The target is an FHA domain-containing protein from unclassified Caldilineaceae, possibly just one domain of it.

Target sequence: MNNPEDRARPSSRAMLLQWLGTAAGSRKWPLEPKESIVIGRDEDCDIVLDNRLVSRAHAEIFWRDGEYFIRDLGSKNGTSVNGQPLVYEKRLQDGDEVQVALRYKLAFAGEDATADLAWEGELHGISINPELRTASVNGVPVELSLRQFRLLHVLWQAGGSVVTRSQIKQAVWPEAEPDGISRQSIDALVRRMRLTLLELDASTDRIVTVRHHGYRLVGD

Starting minibinder: MSLAELVRYLRQNNPAFRDFLLLWRFWLRRMERAGPRADPAERRRSYREPVATGRQFLREAREELARQ

This is the structural model for those sequences.
């Protein structure tokens, strides 16, 4: 007898996560939607942080009107959210970083934490955030110099179409005089970017030279 | 093995990697909410750690699969 209503969806729970490293991953605390979830050193707390810098009852998370809030309970060493000392209660949002006693950094994940960020496309597995000047390849972040970022961005915006050296020059060195950037400087930058991407994924060369025309970004 | 295949393998088989990807998405969201007031130097420093972590996952996975 398979009644869809009998199979209540496991409710996605909000949680706090403490990153411990690539081997251990995260320590996780599910958060029940209740009026008091106490964080503290005392073993009777809902979330026990066993460290003398943490007050016995240090901070409290509480659910109200469908949302989670946090407040400090007069702790000795304080509570911060996203680097700001907590003075009043604060509504928690996905990704908020709660710092307890200057010692524990905990990420808050709301009940809908699996909601996707709006990626700016996955052209060839590459995602760009222009405002933050960040890039990822297949979800893995990559560090780029400013010049490399501008190059990747102009190639990415072209959607796989050829980008000429003139266009690259204009995008990467917008401050330069028309004759101020040599072809060799452009080609060297492209080579460095190609190598950076190959270091991440040696099986896929994502930048193609189009003889006599320029360069283009390609995918897997 | 392509990067895409390696990432898929890690997502399926490595809970720490899944947590890492979630925390990276959270970092992006937090930085976007902070807006232009965020200290750019601090932001760039905090970006280095996710980059290094991602490379470590990939390196260790490649080594593991090469031994098989």
């Amino acid at each position: 007898m398979n009644n869809p209503e009998d199979r209540a969806r496991p409710s996605s729970r909000a949680m706090l996560l403490q990153w411990l490293g690539t081997a251990a991953g995260s320590r996780k605390w599910p958060l029940e939607p209740k009026e008091s979830i106490v964080i503290g050193r005392d073993e009777d707390c809902d979330i026990v942080l066993d460290n003398r810098l943490v007050s016995r009852a240090h901070a409290e998370i509480f659910w109200r009107d469908g949302e989670y809030f946090i407040r400090d309970l007069g702790s000795k060493n304080g509570t911060s959210v996203n680097g700001q000392p907590l003075v009043y209660e604060k509504r928690l949002q996905d990704g908020d970083e709660v710092q307890v006693a200057l010692r524990y950094k905990l990420a808050f994940a709301g009940e809908d934490a699996t909601a996707d960020l709006a990626w700016e496309g996955e052209l060839h597995g590459i995602s760009i955030n222009p405002e933050l000047r960040t890039a990822s390849v297949n979800g893995v972040p990559v560090e780029l110099s400013l010049r490399q970022f501008r190059l990747l961005h102009v190639l990415w915006q072209a959607g796989g179409s050829v980008v000429t050296r003139s266009q690259i020059k204009q995008a990467v060195w917008p401050e330069a005089e028309p004759d101020g950037i040599s072809r060799q400087s452009i080609d060297a930058l492209v080579r460095r970017m190609r190598l950076t991407l190959l270091e991440l994924d040696a099986s896929t060369d994502r930048i193609v030279t189009v003889r006599h025309h320029g360069y283009r970004l390609v995918g897997d | 093995m392509s990067l895409a295949e390696l990432v898929r393998y890690l997502r399926q088989n490595n809970p720490a990697f899944r947590d890492f990807l979630l925390l990276w998405r959270f970092w992006l969201r937090r930085m976007e909410r902070a807006g232009p007031r965020a200290d750019p130097a601090e932001r760039r420093r905090s970006y280095r750690e996710p980059v290094a972590t991602g490379r470590q996952f990939l390196r260790e996975a490649r080594e593991e699969l090469a031994r098989q």

Every structure and every change in binding here is predicted, not measured.

## Mutant 1

Q: After the binder's Trp24Tyr swap, does predicted binding go down?

A: Yes, sharply, so the starting design remains the running best. Trp24, in helix 2, rests against target Thr134 and Pro141, whereas Tyr24 finds no stable partner. The binder shifts, and its Trp27, Met31 and Glu32 lose contacts too. The cost may reflect this wider displacement more than tyrosine itself.

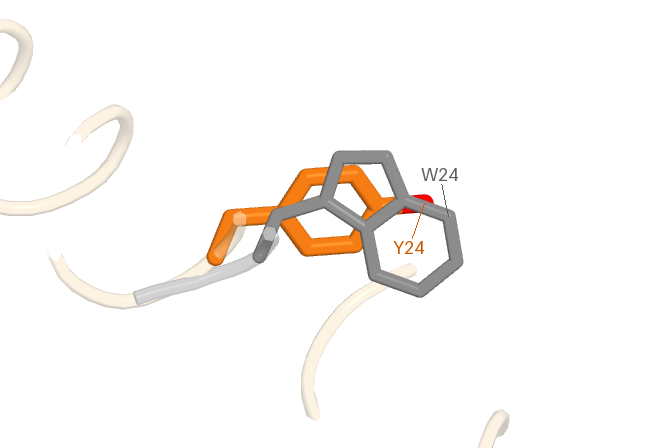
Trp24Tyr, with the old binder overlaid on the new pose: the old side chain is gray, the new one orange, and no target residue (blue in these close-ups) is near enough to draw. The close-ups each come from a single predicted structure, whose polar contacts are dashed; the text follows the consensus of the predictions, so the two can differ.

## Mutant 2

Q: With Phe26Leu in the binder, is the modelled complex more or less stable?

A: More stable, and this becomes the running best. In helix 2, leucine keeps phenylalanine's contacts with target Asp94, Gly95 and Ala109. Binder Leu22 now also meets target Leu17, and binder Arg30 settles against target Gly95. A smaller hydrophobic side chain may let the helix sit more snugly.

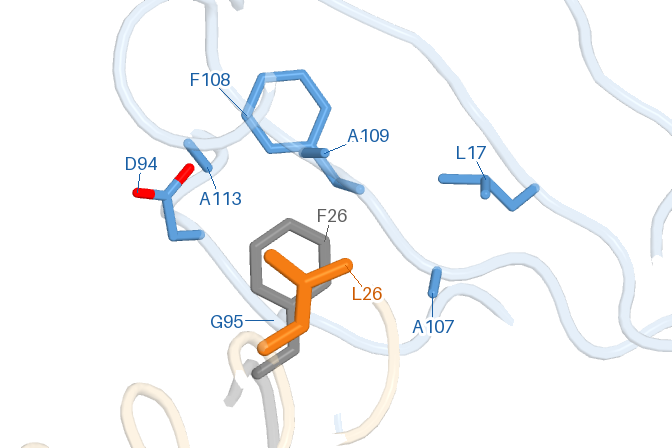
Phe26Leu, with target residues including Asp94, Gly95 and Ala109.

## Mutant 3

Q: What does Leu28Gln/Phe57Trp do to predicted affinity?

A: It lowers it greatly, and neither swap is kept. In helix 2, Leu28 grazes target Leu132 and Thr134, while Gln28 grazes only Leu132. In helix 3, Trp57 lies against target Trp19 and Thr22, as phenylalanine does. Binder Asp19 loses a hydrogen bond to the backbone of target Ser26. These modest changes hardly explain so large a drop, or show which swap causes it.

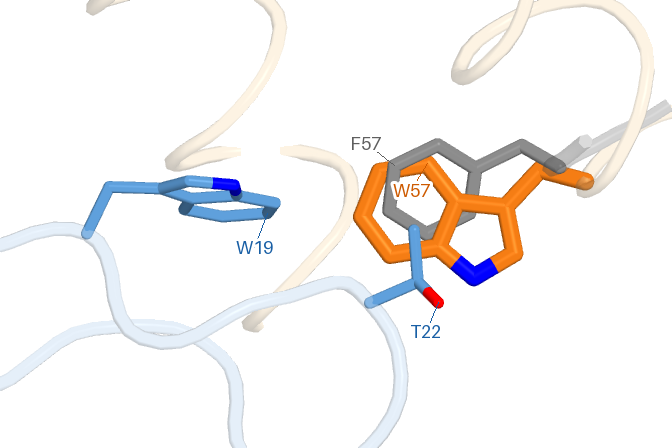
Phe57Trp beside target Trp19 and Thr22.

## Mutant 4

Q: Would Leu28Phe/Met31Ala be expected to beat the running best?

A: Probably not; it falls far short and is dropped. Neither new helix 2 residue holds a contact, and Met31's packing against target Leu132 is gone. Binder Glu32 and Tyr47 also lose hydrogen bonds to target Asn129 and Ala135. Alanine is probably too short to reach Leu132, though the bulkier Phe28 may share the blame.

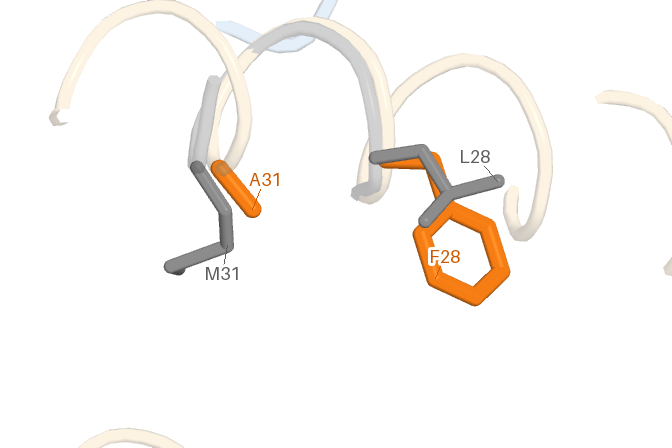
Leu28Phe/Met31Ala, with the old binder overlaid on the new pose and no target residue near enough to draw.

## Mutant 5

Q: Does Leu21Gln/Trp24Tyr reduce predicted binding?

A: No, it improves it, and both helix 2 swaps join Phe26Leu in the running best. Gln21 only brushes target Leu123, against which leucine packs. Tyr24 keeps tryptophan's contact with target Pro141, and binder Tyr47 now meets that proline too. Aromatic rings stack well on proline, which may help. Trp24Tyr fares badly in the starting design, so its effect seems to depend on context, and neither swap can take sole credit.

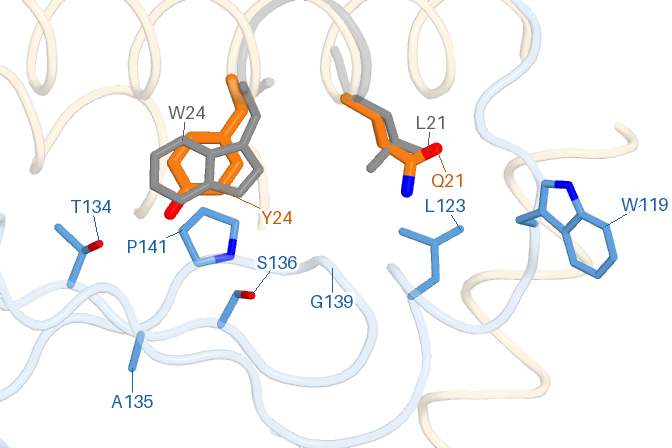
Leu21Gln/Trp24Tyr, with target residues including Leu123, Thr134 and Pro141.

## Mutant 6

Q: Does Phe57Met make the modelled complex more or less stable?

A: It is about equally stable, so Phe57 stays. Methionine keeps the contact with target Thr22 but loses the one with target Trp19. An aromatic ring seems optional here when another sizeable hydrophobic side chain replaces it.

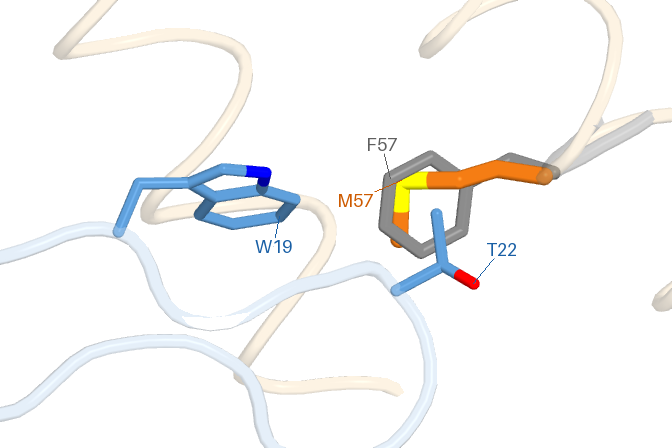
Phe57Met beside target Trp19 and Thr22.

## Mutant 7

Q: How does Ala16Gly affect predicted affinity?

A: It leaves it about unchanged, and the running best stands. Ala16, in helix 2, only skims target Trp19, Thr22 and Gly25, and glycine still skims Trp19 and Gly25. The methyl group apparently contributes little.

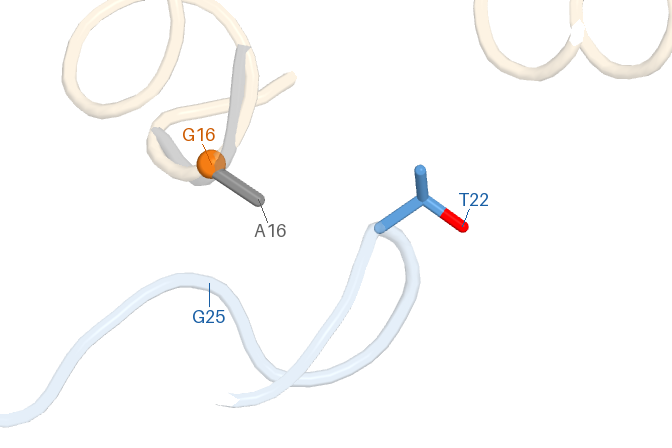
Ala16Gly near target Thr22 and Gly25.

## Mutant 8

Q: If built, would Leu3Arg/Phe20Tyr be expected to outbind the running best?

A: Probably not; it falls short and is set aside. In helix 1, Leu3 nestles against target Val137, Asn138, Leu200 and Asp201. Arginine hydrogen-bonds to the backbone of target Val137 and Val140, but gives up Leu200 and a backbone hydrogen bond to Asp201. In helix 2, Tyr20 keeps target Trp19 but loses Pro141. Binder Arg62 also loses its bond to target Leu200. The new polar contacts seem not to repay these losses, though either swap could be responsible.

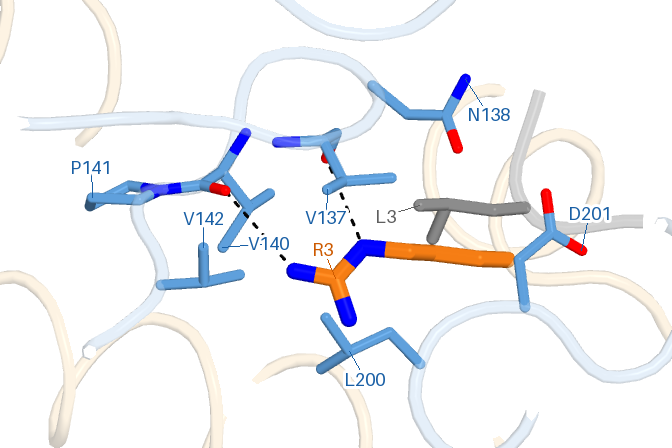
Leu3Arg, with target residues including Val137, Val140, Leu200 and Asp201.

## Mutant 9

Q: Does predicted binding fall after Tyr24Glu?

A: Yes, steeply, so Tyr24 stays. Glutamate scarcely reaches target Pro141, and binder Tyr47 loses both its packing and its hydrogen bond with target Val142. A charged, flexible side chain is probably a poor substitute for a ring on this nonpolar surface.

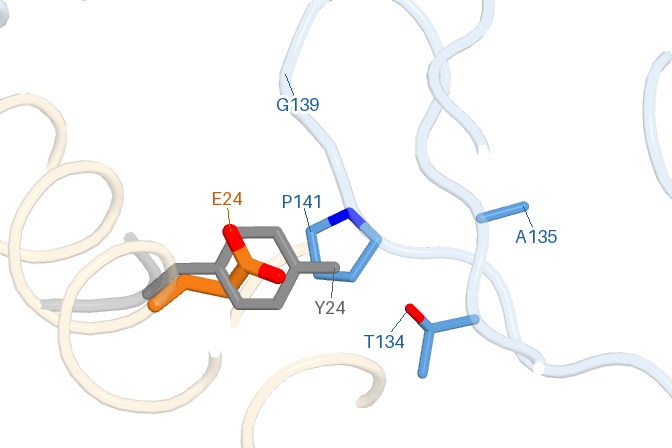
Tyr24Glu, with target residues including Thr134 and Pro141.

## Mutant 10

Q: Would Gln56Tyr leave the modelled complex more or less stable?

A: Less stable, and it is not kept. Gln56, in helix 3, both touches target Thr22 and hydrogen-bonds to it, while tyrosine only touches it. Binder Arg11 also loses target Leu123, although binder Tyr24 gains target Trp119. Glutamine's amide probably suits the threonine better than a bulky ring does.

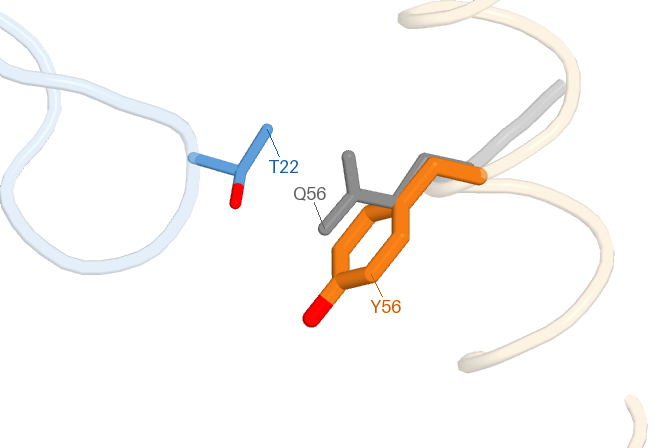
Gln56Tyr beside target Thr22.

## Mutant 11

Q: What happens to predicted affinity with Phe57Ala/Glu60Gln?

A: It drops, so the running best is unchanged. In helix 3, Ala57 loses both target Trp19 and Thr22, while position 60 just grazes Thr22 before and after. Since methionine is tolerated at 57, lost hydrophobic bulk is the likelier cause, though Glu60Gln is not tested alone.

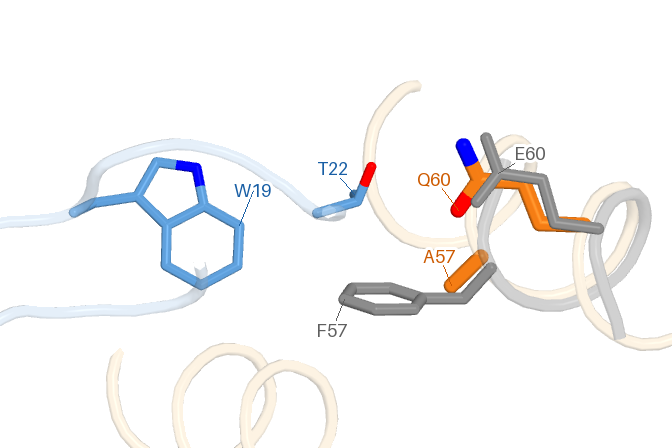
Phe57Ala/Glu60Gln near target Trp19 and Thr22.

## Mutant 12

Q: Is Val7Thr/Asp19Tyr predicted to beat the running best?

A: No, it falls short and is discarded. Position 7, in helix 1, lightly touches target Asn138 and Val140 either way. Asp19, in helix 2, hydrogen-bonds to target Ser26 and forms a salt bridge with target Lys28. Tyrosine still touches both and adds target Leu17 and Leu117, but makes neither polar link. Those links may matter more than the added packing, although contacts also shift elsewhere and Thr7 may contribute.

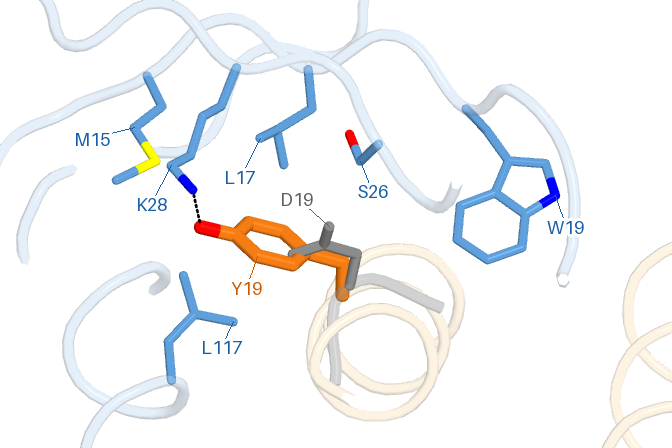
Asp19Tyr, with target residues including Leu17, Ser26, Lys28 and Leu117.

## Mutant 13

Q: Does Arg62Met weaken predicted binding?

A: Yes, so Arg62 stays. This helix 3 arginine hydrogen-bonds to the backbone of target Leu200. Methionine's side chain cannot donate such a bond and makes no lasting contact, which plausibly explains the loss.

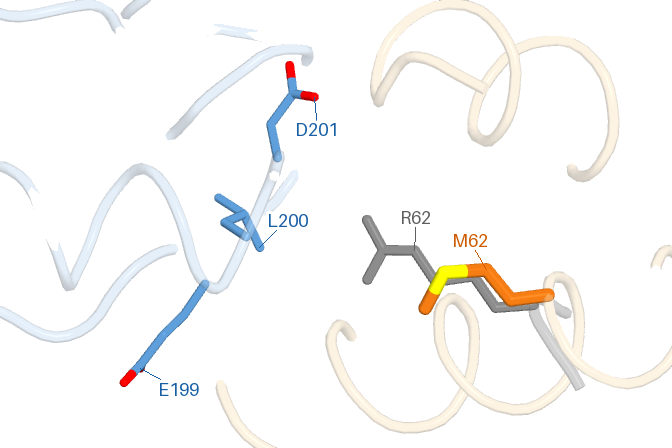
Arg62Met near target Glu199, Leu200 and Asp201.

## Mutant 14

Q: With Arg29Val, does the modelled complex gain or lose stability?

A: It stays about level, and Arg29 is retained. In helix 2, valine still touches target Asp94 but gives up arginine's salt bridge to it and the contact with target Ala113. This salt bridge appears dispensable, perhaps because water competes for the charges.

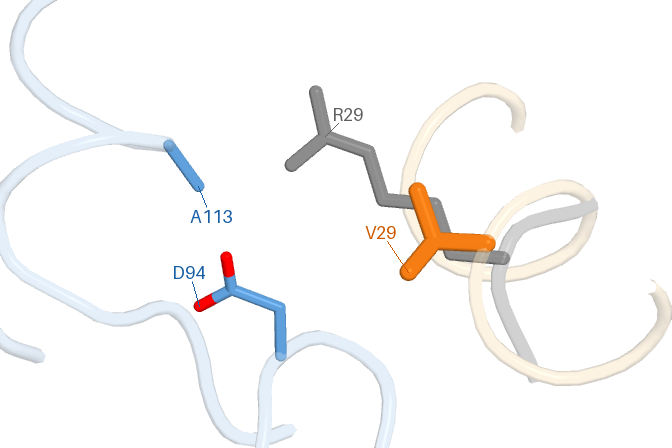
Arg29Val beside target Asp94 and Ala113.

## Mutant 15

Q: What does Asp19Met/Leu22Thr do to predicted affinity?

A: It lowers it, and both helix 2 swaps are dropped. Met19 lies against target Leu17, Trp19 and Ser26, but lacks the hydrogen bond to Ser26 and the salt bridge to Lys28. Thr22 only brushes target Leu17 and Ala113, where leucine packs. Either loss could matter, and extra nonpolar contact at 19 again comes without a net gain.

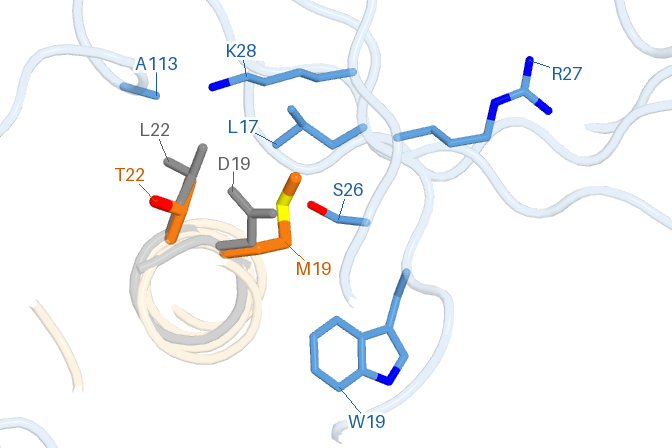
Asp19Met/Leu22Thr, with target residues including Leu17, Ser26, Lys28 and Ala113.

## What the predictions favor

The best design is mutant 5, carrying Leu21Gln/Trp24Tyr/Phe26Leu. It has a confidently modelled interface and is predicted to bind far better than the starting design.

Final sequence: MSLAELVRYLRQNNPAFRDFQLLYRLWLRRMERAGPRADPAERRRSYREPVATGRQFLREAREELARQ

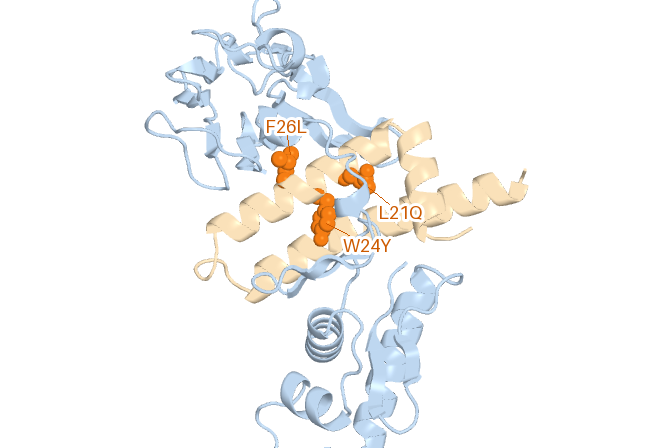
The final complex, with the target pale blue, the binder pale orange and the side chains that differ from the start as orange spheres.

Binder helices 2 and 3 carry most of the interface. Single swaps give the clearest preferences: leucine over phenylalanine at 26, against target Gly95 and Ala109; a ring over glutamate at 24, against target Pro141; and hydrogen-bonding Gln56 and Arg62, facing target Thr22 and the Leu200 backbone. Tyr24 is favored only in the company of Gln21 and Leu26.

Paired swaps suggest, less firmly, keeping Asp19 for target Ser26 and Lys28, hydrophobic residues at binder positions 3, 20, 22, 28 and 31, and phenylalanine or methionine at 57. Binder Tyr47 is never swapped, but loses a hydrogen bond to the target backbone in two of the steepest declines. Binder positions 16 and 29 tolerate the smaller residues tried.

The predictions argue against putting a negative charge against target Pro141, stripping hydrophobic bulk from contact sites, or trading the hydrogen bonds of binder positions 19, 56 and 62 for packing alone.